Mutations at the interface of a nanobody and a response regulatory domain

The target is a response regulatory domain-containing protein from Gammaproteobacteria: MENNKSGTILVVEDEPGVRDVAVQMLEFAGFDVIEAVDAASGLQRFKENPQIDLVFTDVIMPGGTSGIEMSKEILVQNPHILILLATGYLDKAEALIDKAAHSSNIAGVAKPYDINIIPDLISSMISSASAEPL

The starting nanobody, numbered sequentially, is: QVQLVETGGGLVQPGGSLRLSCTASGFFSGFVDMTWYRQAPGKQRELVAVIRGRGGKTNYTDSVRGRFTISRDNTKNMVYLQMNSLKPEDTAVYYCNVEGLSSWGQGTQVTVSS

Here is the predicted structure of the unmutated complex.
Amino acid sequence: MENNKSGTILVVEDEPGVRDVAVQMLEFAGFDVIEAVDAASGLQRFKENPQIDLVFTDVIMPGGTSGIEMSKEILVQNPHILILLATGYLDKAEALIDKAAHSSNIAGVAKPYDINIIPDLISSMISSASAEPL
Amino acid sequence: QVQLVETGGGLVQPGGSLRLSCTASGFFSGFVDMTWYRQAPGKQRELVAVIRGRGGKTNYTDSVRGRFTISRDNTKNMVYLQMNSLKPEDTAVYYCNVEGLSSWGQGTQVTVSS
């Protein structure tokens, strides 16, 4: 894995071991990483860190607020933020997102995800968003 | 996991048409750029077409411009390559991918032969 990726990623994941792996994967690839343990702390980190390019979040988390609900709130505040959802229920998450405002900035991957692919996918998402829009 | 499956290849005569399909599973995104590549025996994989996720702008390698059309249907998580006026030099295995991703599917064989 080359250390040539660029961007700031907010990782929102409640399980410490899973969160540590995600952070290490992204830092090794060259991203700056900010971490949060639930939706409330995720929203706080987003507000504190305007440099965040992409939010990589679990969907189902303790505390009552899902990663989808958190992501919708983030997109209301900044419609340019990119969201990558990680979920064991990809088809269900996709259906819920199709009804949401700003769904054009939301992508999803099935869990378990391949740690060798995620950094490239995130880099592709950031690059594609940087291309001149219409 | 993330998988890209190419279909629609086959044997056609010069001047014929084929439509290739790319189905993505294990992820969804409407805003990443999608590509078609091809690889002839003994040659390096080469870019054929790109479609931007935002705005839907397309680009093509010179040898296919005007003959091939890339399109996408984000509601079905699918990408297509319409290939018209096929020539023997279009013979290759065709692959689709997310731009920048280094993992490839099996591809679909296109053979143009009289």

All structures and outcomes described here are computational predictions rather than measurements.

Mutating glycine 30 to proline in CDR1 gives essentially no shift in predicted binding. Glycine makes no steady contact, whereas proline rests against the target's Ser104. The binder's Ser29 meanwhile loses contact with target Ala107, which may offset the gain. Glycine stays.

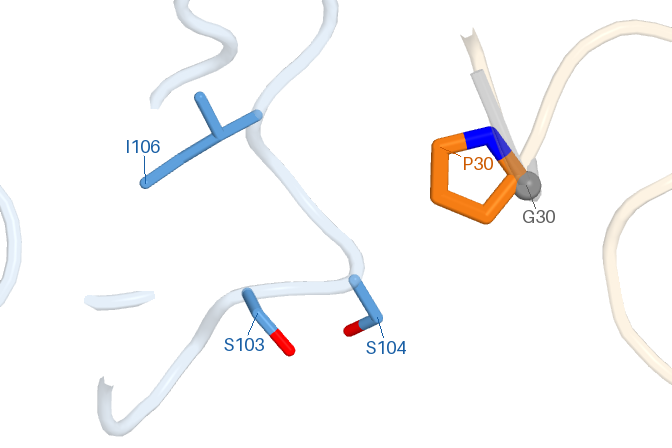
Glycine 30 to proline near target Ser103, Ser104 and Ile106, with the old side chain gray, the new one orange and target residues blue. Here and below, any dashes link polar atoms that lie close in one sampled model; only those that persist from model to model count as bonds in the text.

The phenylalanine 28 to isoleucine variant, also in CDR1, is predicted to bind less well. The aromatic ring lies against target Leu90, Ala93, Glu94, Ala107 and Gly108. Isoleucine keeps the backbone hydrogen bond to Gly108 but covers only Leu90 and Glu94, suggesting that it is too small to span this helix and strand. Phenylalanine is retained.

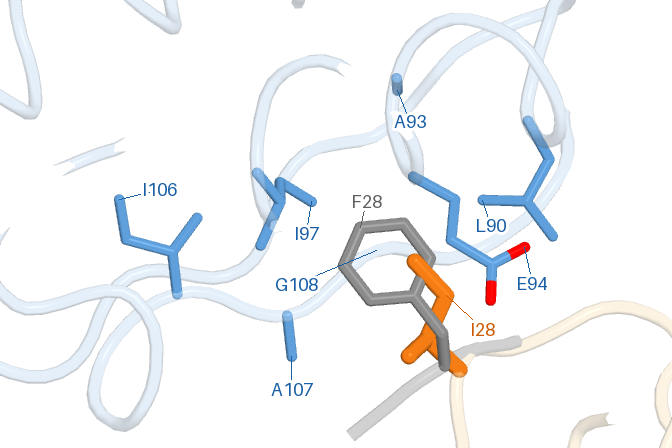
Phenylalanine 28 to isoleucine, with target Leu90, Ala93, Glu94, Ala107 and Gly108.

Changing serine 29 to alanine in CDR1 appears to improve modelled binding. Serine presses against target Ala107, which alanine only grazes, and the binder's Arg54 gains a hydrogen bond to the backbone of target Ser104. Removing a hydroxyl from a tight, nonpolar spot may let the loop settle. This variant becomes the parent sequence.

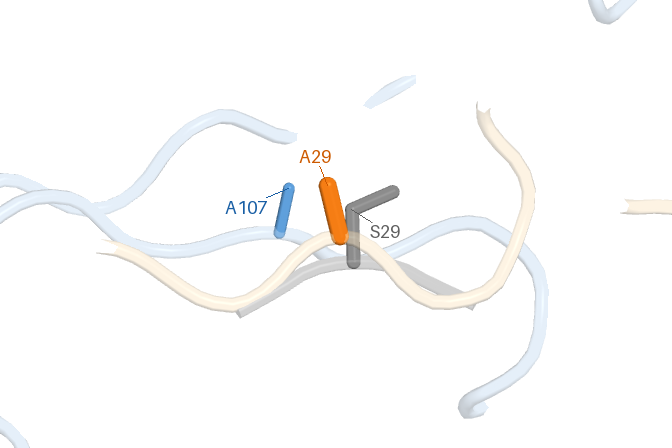
Serine 29 to alanine beside target Ala107.

For alanine 29 to methionine, the predicted effect is strongly unfavorable. The light contact with target Ala107 gives way to a complex that cannot be modelled reliably. A long side chain plausibly has no room here, and alanine stays.

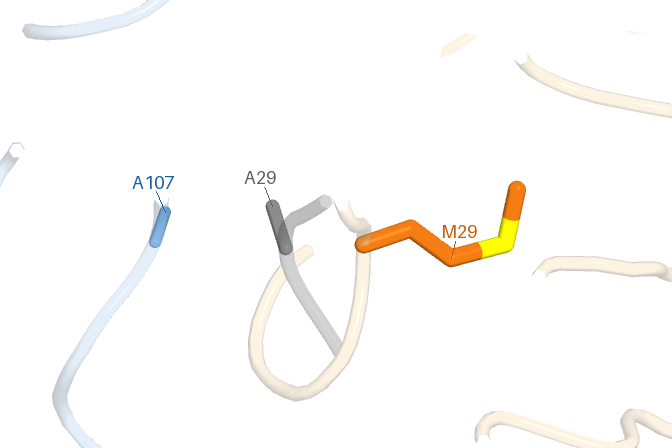
Alanine 29 to methionine beside target Ala107.

Replacing arginine 52 with threonine in CDR2 brings a decline in predicted binding. Arginine reaches the target's C-terminal tail, hydrogen bonding to the Glu132 backbone and lying against Leu134. Threonine touches Pro133 instead, and probably lacks the reach to hold the tail in the same way. The mutation is dropped.

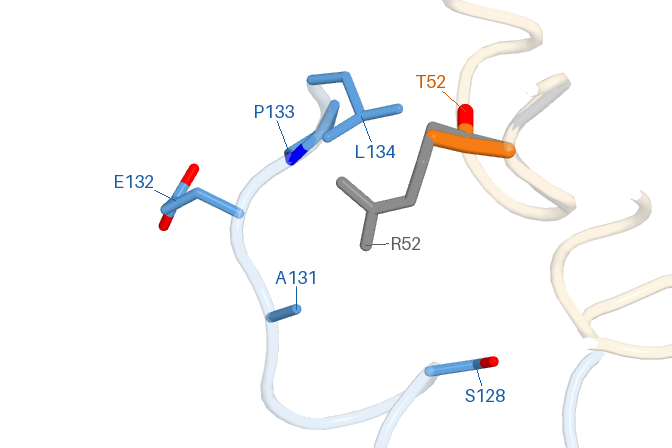
Arginine 52 to threonine, with target Glu132, Pro133 and Leu134.

The phenylalanine 31 to isoleucine variant, in CDR1, is expected to bind better. Phenylalanine contacts target Leu82, Asn105, Ile106 and Met125, and isoleucine keeps only Met125. The binder's Val32 gains contact with target Ser124, while its Arg54 loses the bond to Ser104. A compact side chain may seat the loop better against the target helix, even with a smaller footprint. This variant becomes the parent sequence.

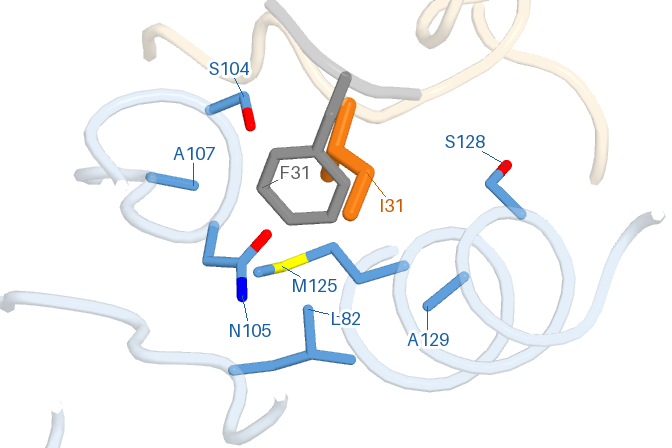
Phenylalanine 31 to isoleucine, with target Leu82, Asn105 and Met125.

Changing isoleucine 31 to leucine appears to impair modelled binding. Leucine keeps target Met125 and adds Leu82, Asn105 and a backbone hydrogen bond to Ser128, so the contacts do not explain the decline. The two residues are isomers, which points to shape, perhaps isoleucine's branch next to the backbone. Isoleucine stays.

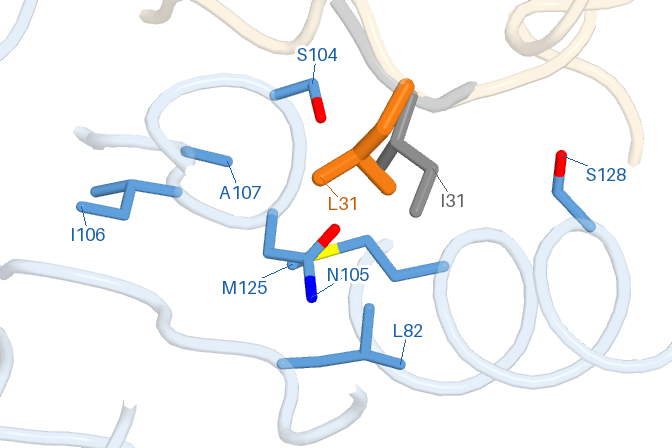
Isoleucine 31 to leucine, with target Leu82, Asn105, Met125 and Ser128.

For aspartate 33 to glutamine in CDR1, the predicted effect is neutral. Aspartate brushes target Ser128, while glutamine hydrogen bonds to it through the binder's backbone. Such a bond needs no particular side chain, which may explain the tolerance. The parent sequence is unchanged.

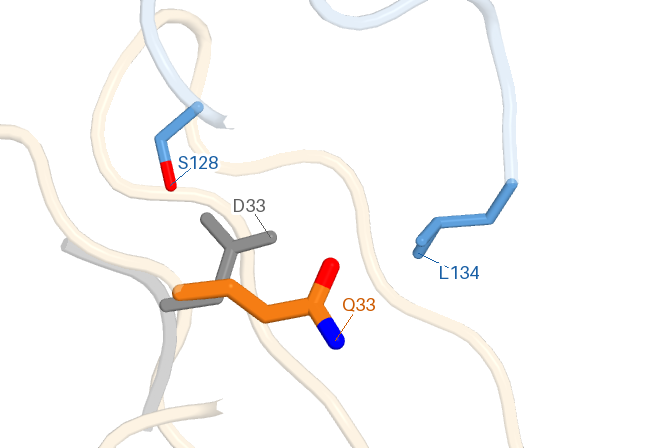
Aspartate 33 to glutamine near target Ser128 and Leu134.

Mutating alanine 29 to valine produces a steep fall in predicted binding. Alanine sits lightly against target Ala107 and Leu121, and with valine no dependable binding arrangement emerges. As with methionine, crowding is the likely cause, and alanine is kept.

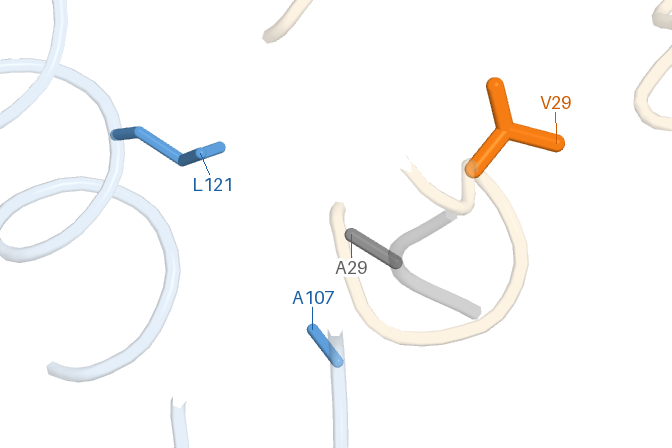
Alanine 29 to valine near target Ala107 and Leu121.

The leucine 101 to alanine variant, in CDR3, is predicted to bind more weakly. Leucine lies against Ile117 and Asp120 on a target helix, whereas alanine only skims Asp120. The binder's Ser102 gains a backbone hydrogen bond to Asp120, but this apparently cannot replace the lost nonpolar contact. Leucine stays.

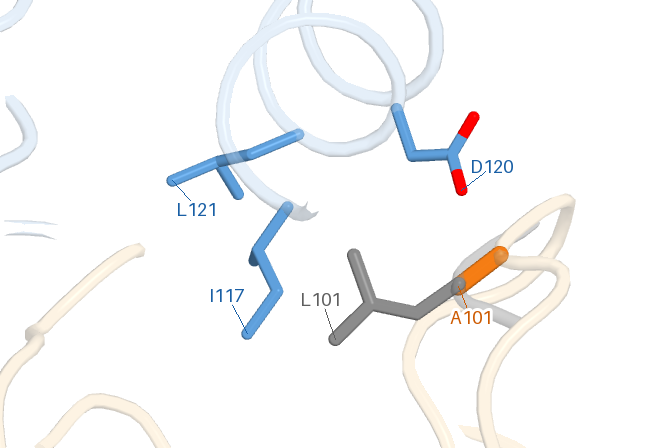
Leucine 101 to alanine, with target Ile117, Asp120 and Leu121.

Changing glycine 26 to phenylalanine in CDR1 appears to impair modelled binding severely. Glycine's backbone hydrogen bond to the backbone of target Ala110 is lost, and the new ring meets Val109. The binder's Phe27 takes over target Leu90, Glu94 and Ala107 from Phe28, suggesting that the loop has slipped along the target strand. The mutation is discarded.

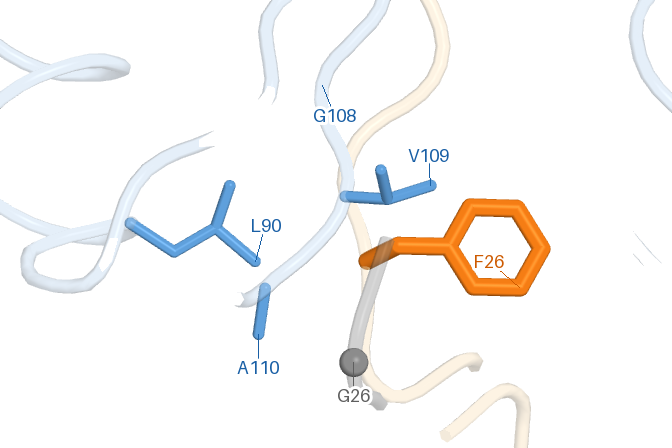
Glycine 26 to phenylalanine, with target Val109 and Ala110.

For arginine 52 to glycine, the predicted effect is unfavorable. The hydrogen bond to the backbone of target Glu132 shrinks to a faint contact, although the binder's Arg54 gains a backbone bond to that residue. The binder's Lys57 loses target Leu134, and its Asp33 now lies near the like charge of Glu132. Arginine's length and positive charge both seem to suit this acidic tail, and it is retained.

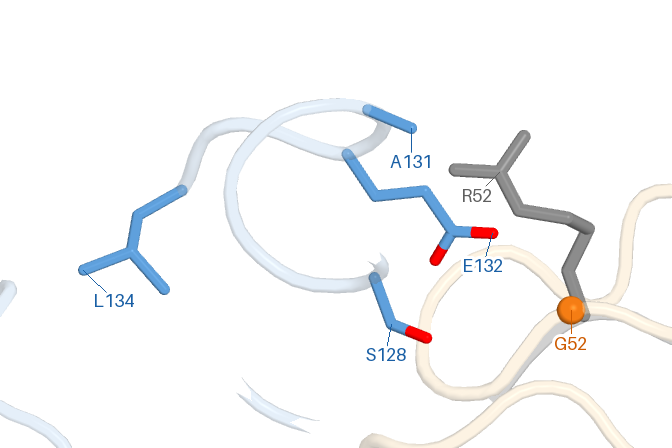
Arginine 52 to glycine, with target Glu132 and Leu134.

Replacing isoleucine 31 with tyrosine brings a large decline in predicted binding. Beyond target Met125, tyrosine reaches Leu82, Asn105, Ile106 and Ala107 and hydrogen bonds to the Ile83 backbone. The binder's Val32, however, loses target Ser124, a contact also absent with phenylalanine at position 31. An aromatic ring may hold the loop away from the helix, so isoleucine stays.

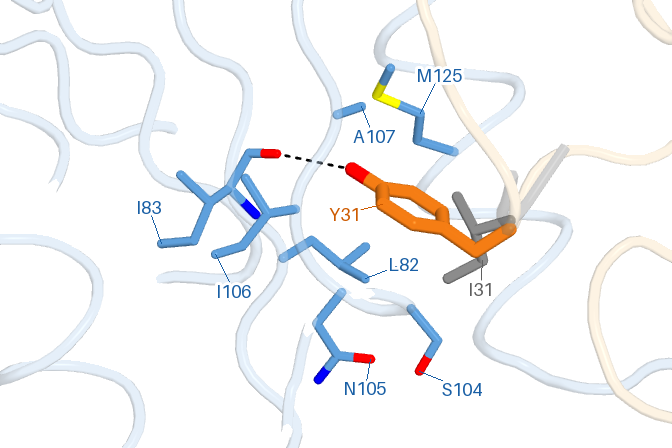
Isoleucine 31 to tyrosine, with target Leu82, Ile83, Asn105, Ile106, Ala107 and Met125.

The serine 102 to threonine variant, in CDR3, is expected to bind about as well as the parent sequence. Serine's hydrogen bond to target Asp120 fades to a light touch, while the binder's Gln1 gains one to the backbone of target Pro112. The changes may balance, and serine is kept.

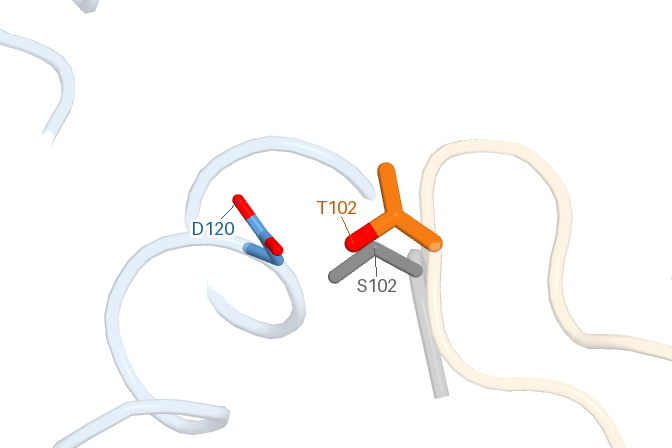
Serine 102 to threonine beside target Asp120.

Changing valine 32 to tyrosine in CDR1 appears to weaken modelled binding greatly. Tyrosine keeps valine's contacts with target Ser124 and Met125 and adds Leu121, and other binder residues gain contacts with target Asn105, Ser128 and Leu134. These gains do not account for the result, though the ring may be too bulky for the helix face. Valine stays.

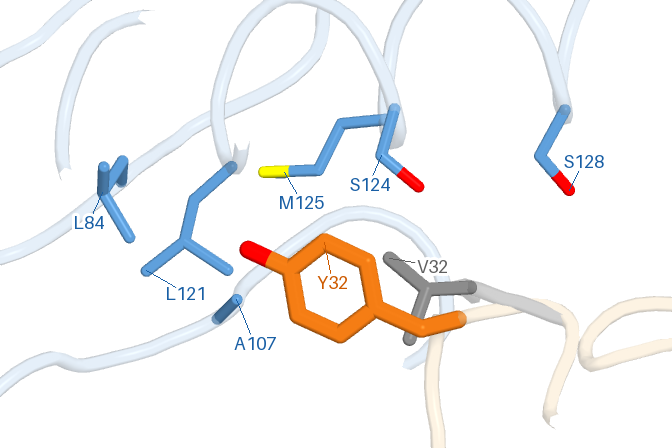
Valine 32 to tyrosine, with target Leu121, Ser124 and Met125.

For glycine 26 to serine, the predicted effect is unfavorable. Both residues make the backbone hydrogen bond to target Ala110, so the contacts offer no explanation. Taken with the phenylalanine variant, the result suggests a backbone shape or close approach best suited to glycine, which is retained.

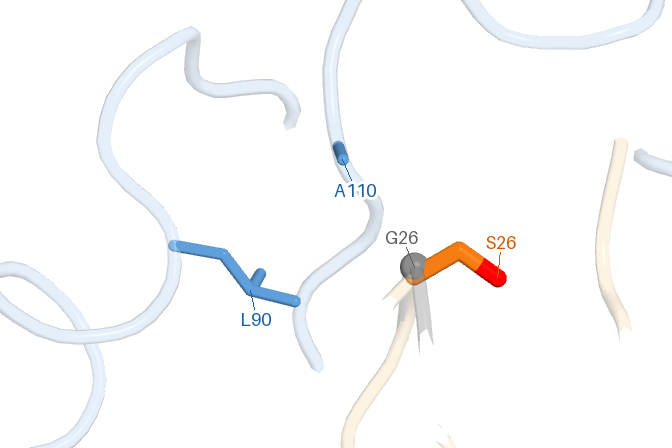
Glycine 26 to serine near target Leu90 and Ala110.

Mutating glutamate 99 to lysine in CDR3 gives an improvement in predicted binding. Both residues hydrogen bond through their backbone to target Ser124. Elsewhere, the binder's Asp33, Val50 and Arg52 gain contacts with target Ser128, Leu134 and Ala131, respectively. No salt bridge to the lysine appears, but a positive charge plausibly suits a surface bearing Asp120 and Glu132. The mutation is carried forward.

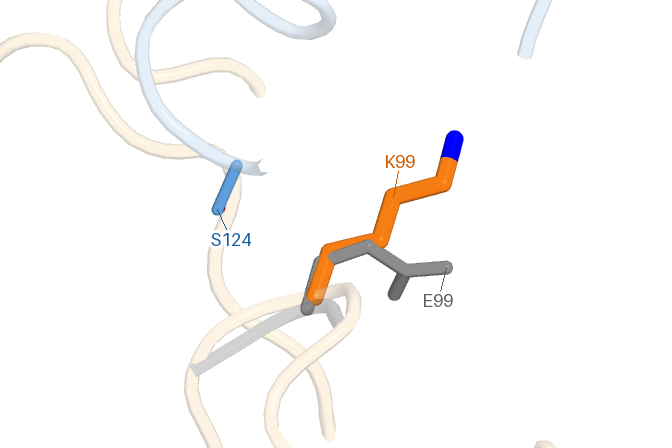
Glutamate 99 to lysine beside target Ser124.

The best design combines serine 29 to alanine, phenylalanine 31 to isoleucine and glutamate 99 to lysine. It is predicted to bind far better than the starting nanobody, with a confidently modelled interface.

Its sequence is: QVQLVETGGGLVQPGGSLRLSCTASGFFAGIVDMTWYRQAPGKQRELVAVIRGRGGKTNYTDSVRGRFTISRDNTKNMVYLQMNSLKPEDTAVYYCNVKGLSSWGQGTQVTVSS

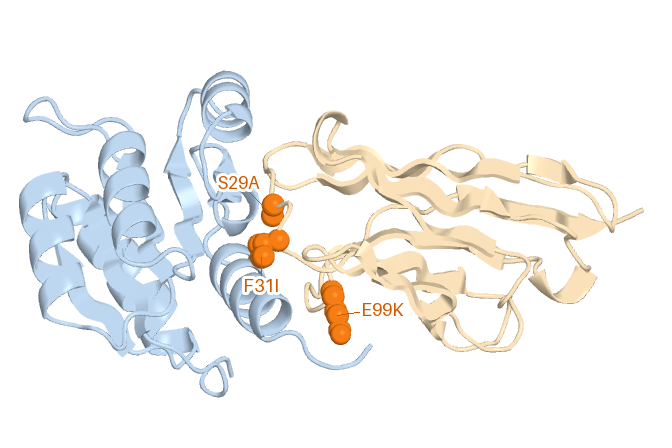
The final complex, with the target pale blue, the binder pale orange and the side chains that differ from the start as orange spheres.

The predictions favor a binder whose CDR1 lies closely along the target strand from Ala107 to Ala110. Binder positions 26 and 28 supply the backbone hydrogen bonds, with glycine preferred at 26 and phenylalanine at 28, where the ring also covers target Leu90, Ala93 and Glu94. Position 29 needs a very small side chain, preferably alanine. Against target Met125, compact branched residues do best: isoleucine at 31 and valine at 32.

Beyond CDR1, the models favor leucine at binder position 101 against the helix bearing target Asp120 and Leu121, a long, basic arginine at 52 for the tail, and lysine over glutamate at 99. Positions 30, 33 and 102 tolerate the substitutions tried. The changes to avoid are trimming the side chains at 28, 52 or 101 and adding bulk at 26, 29, 31 or 32, even where the larger residue touches more of the target.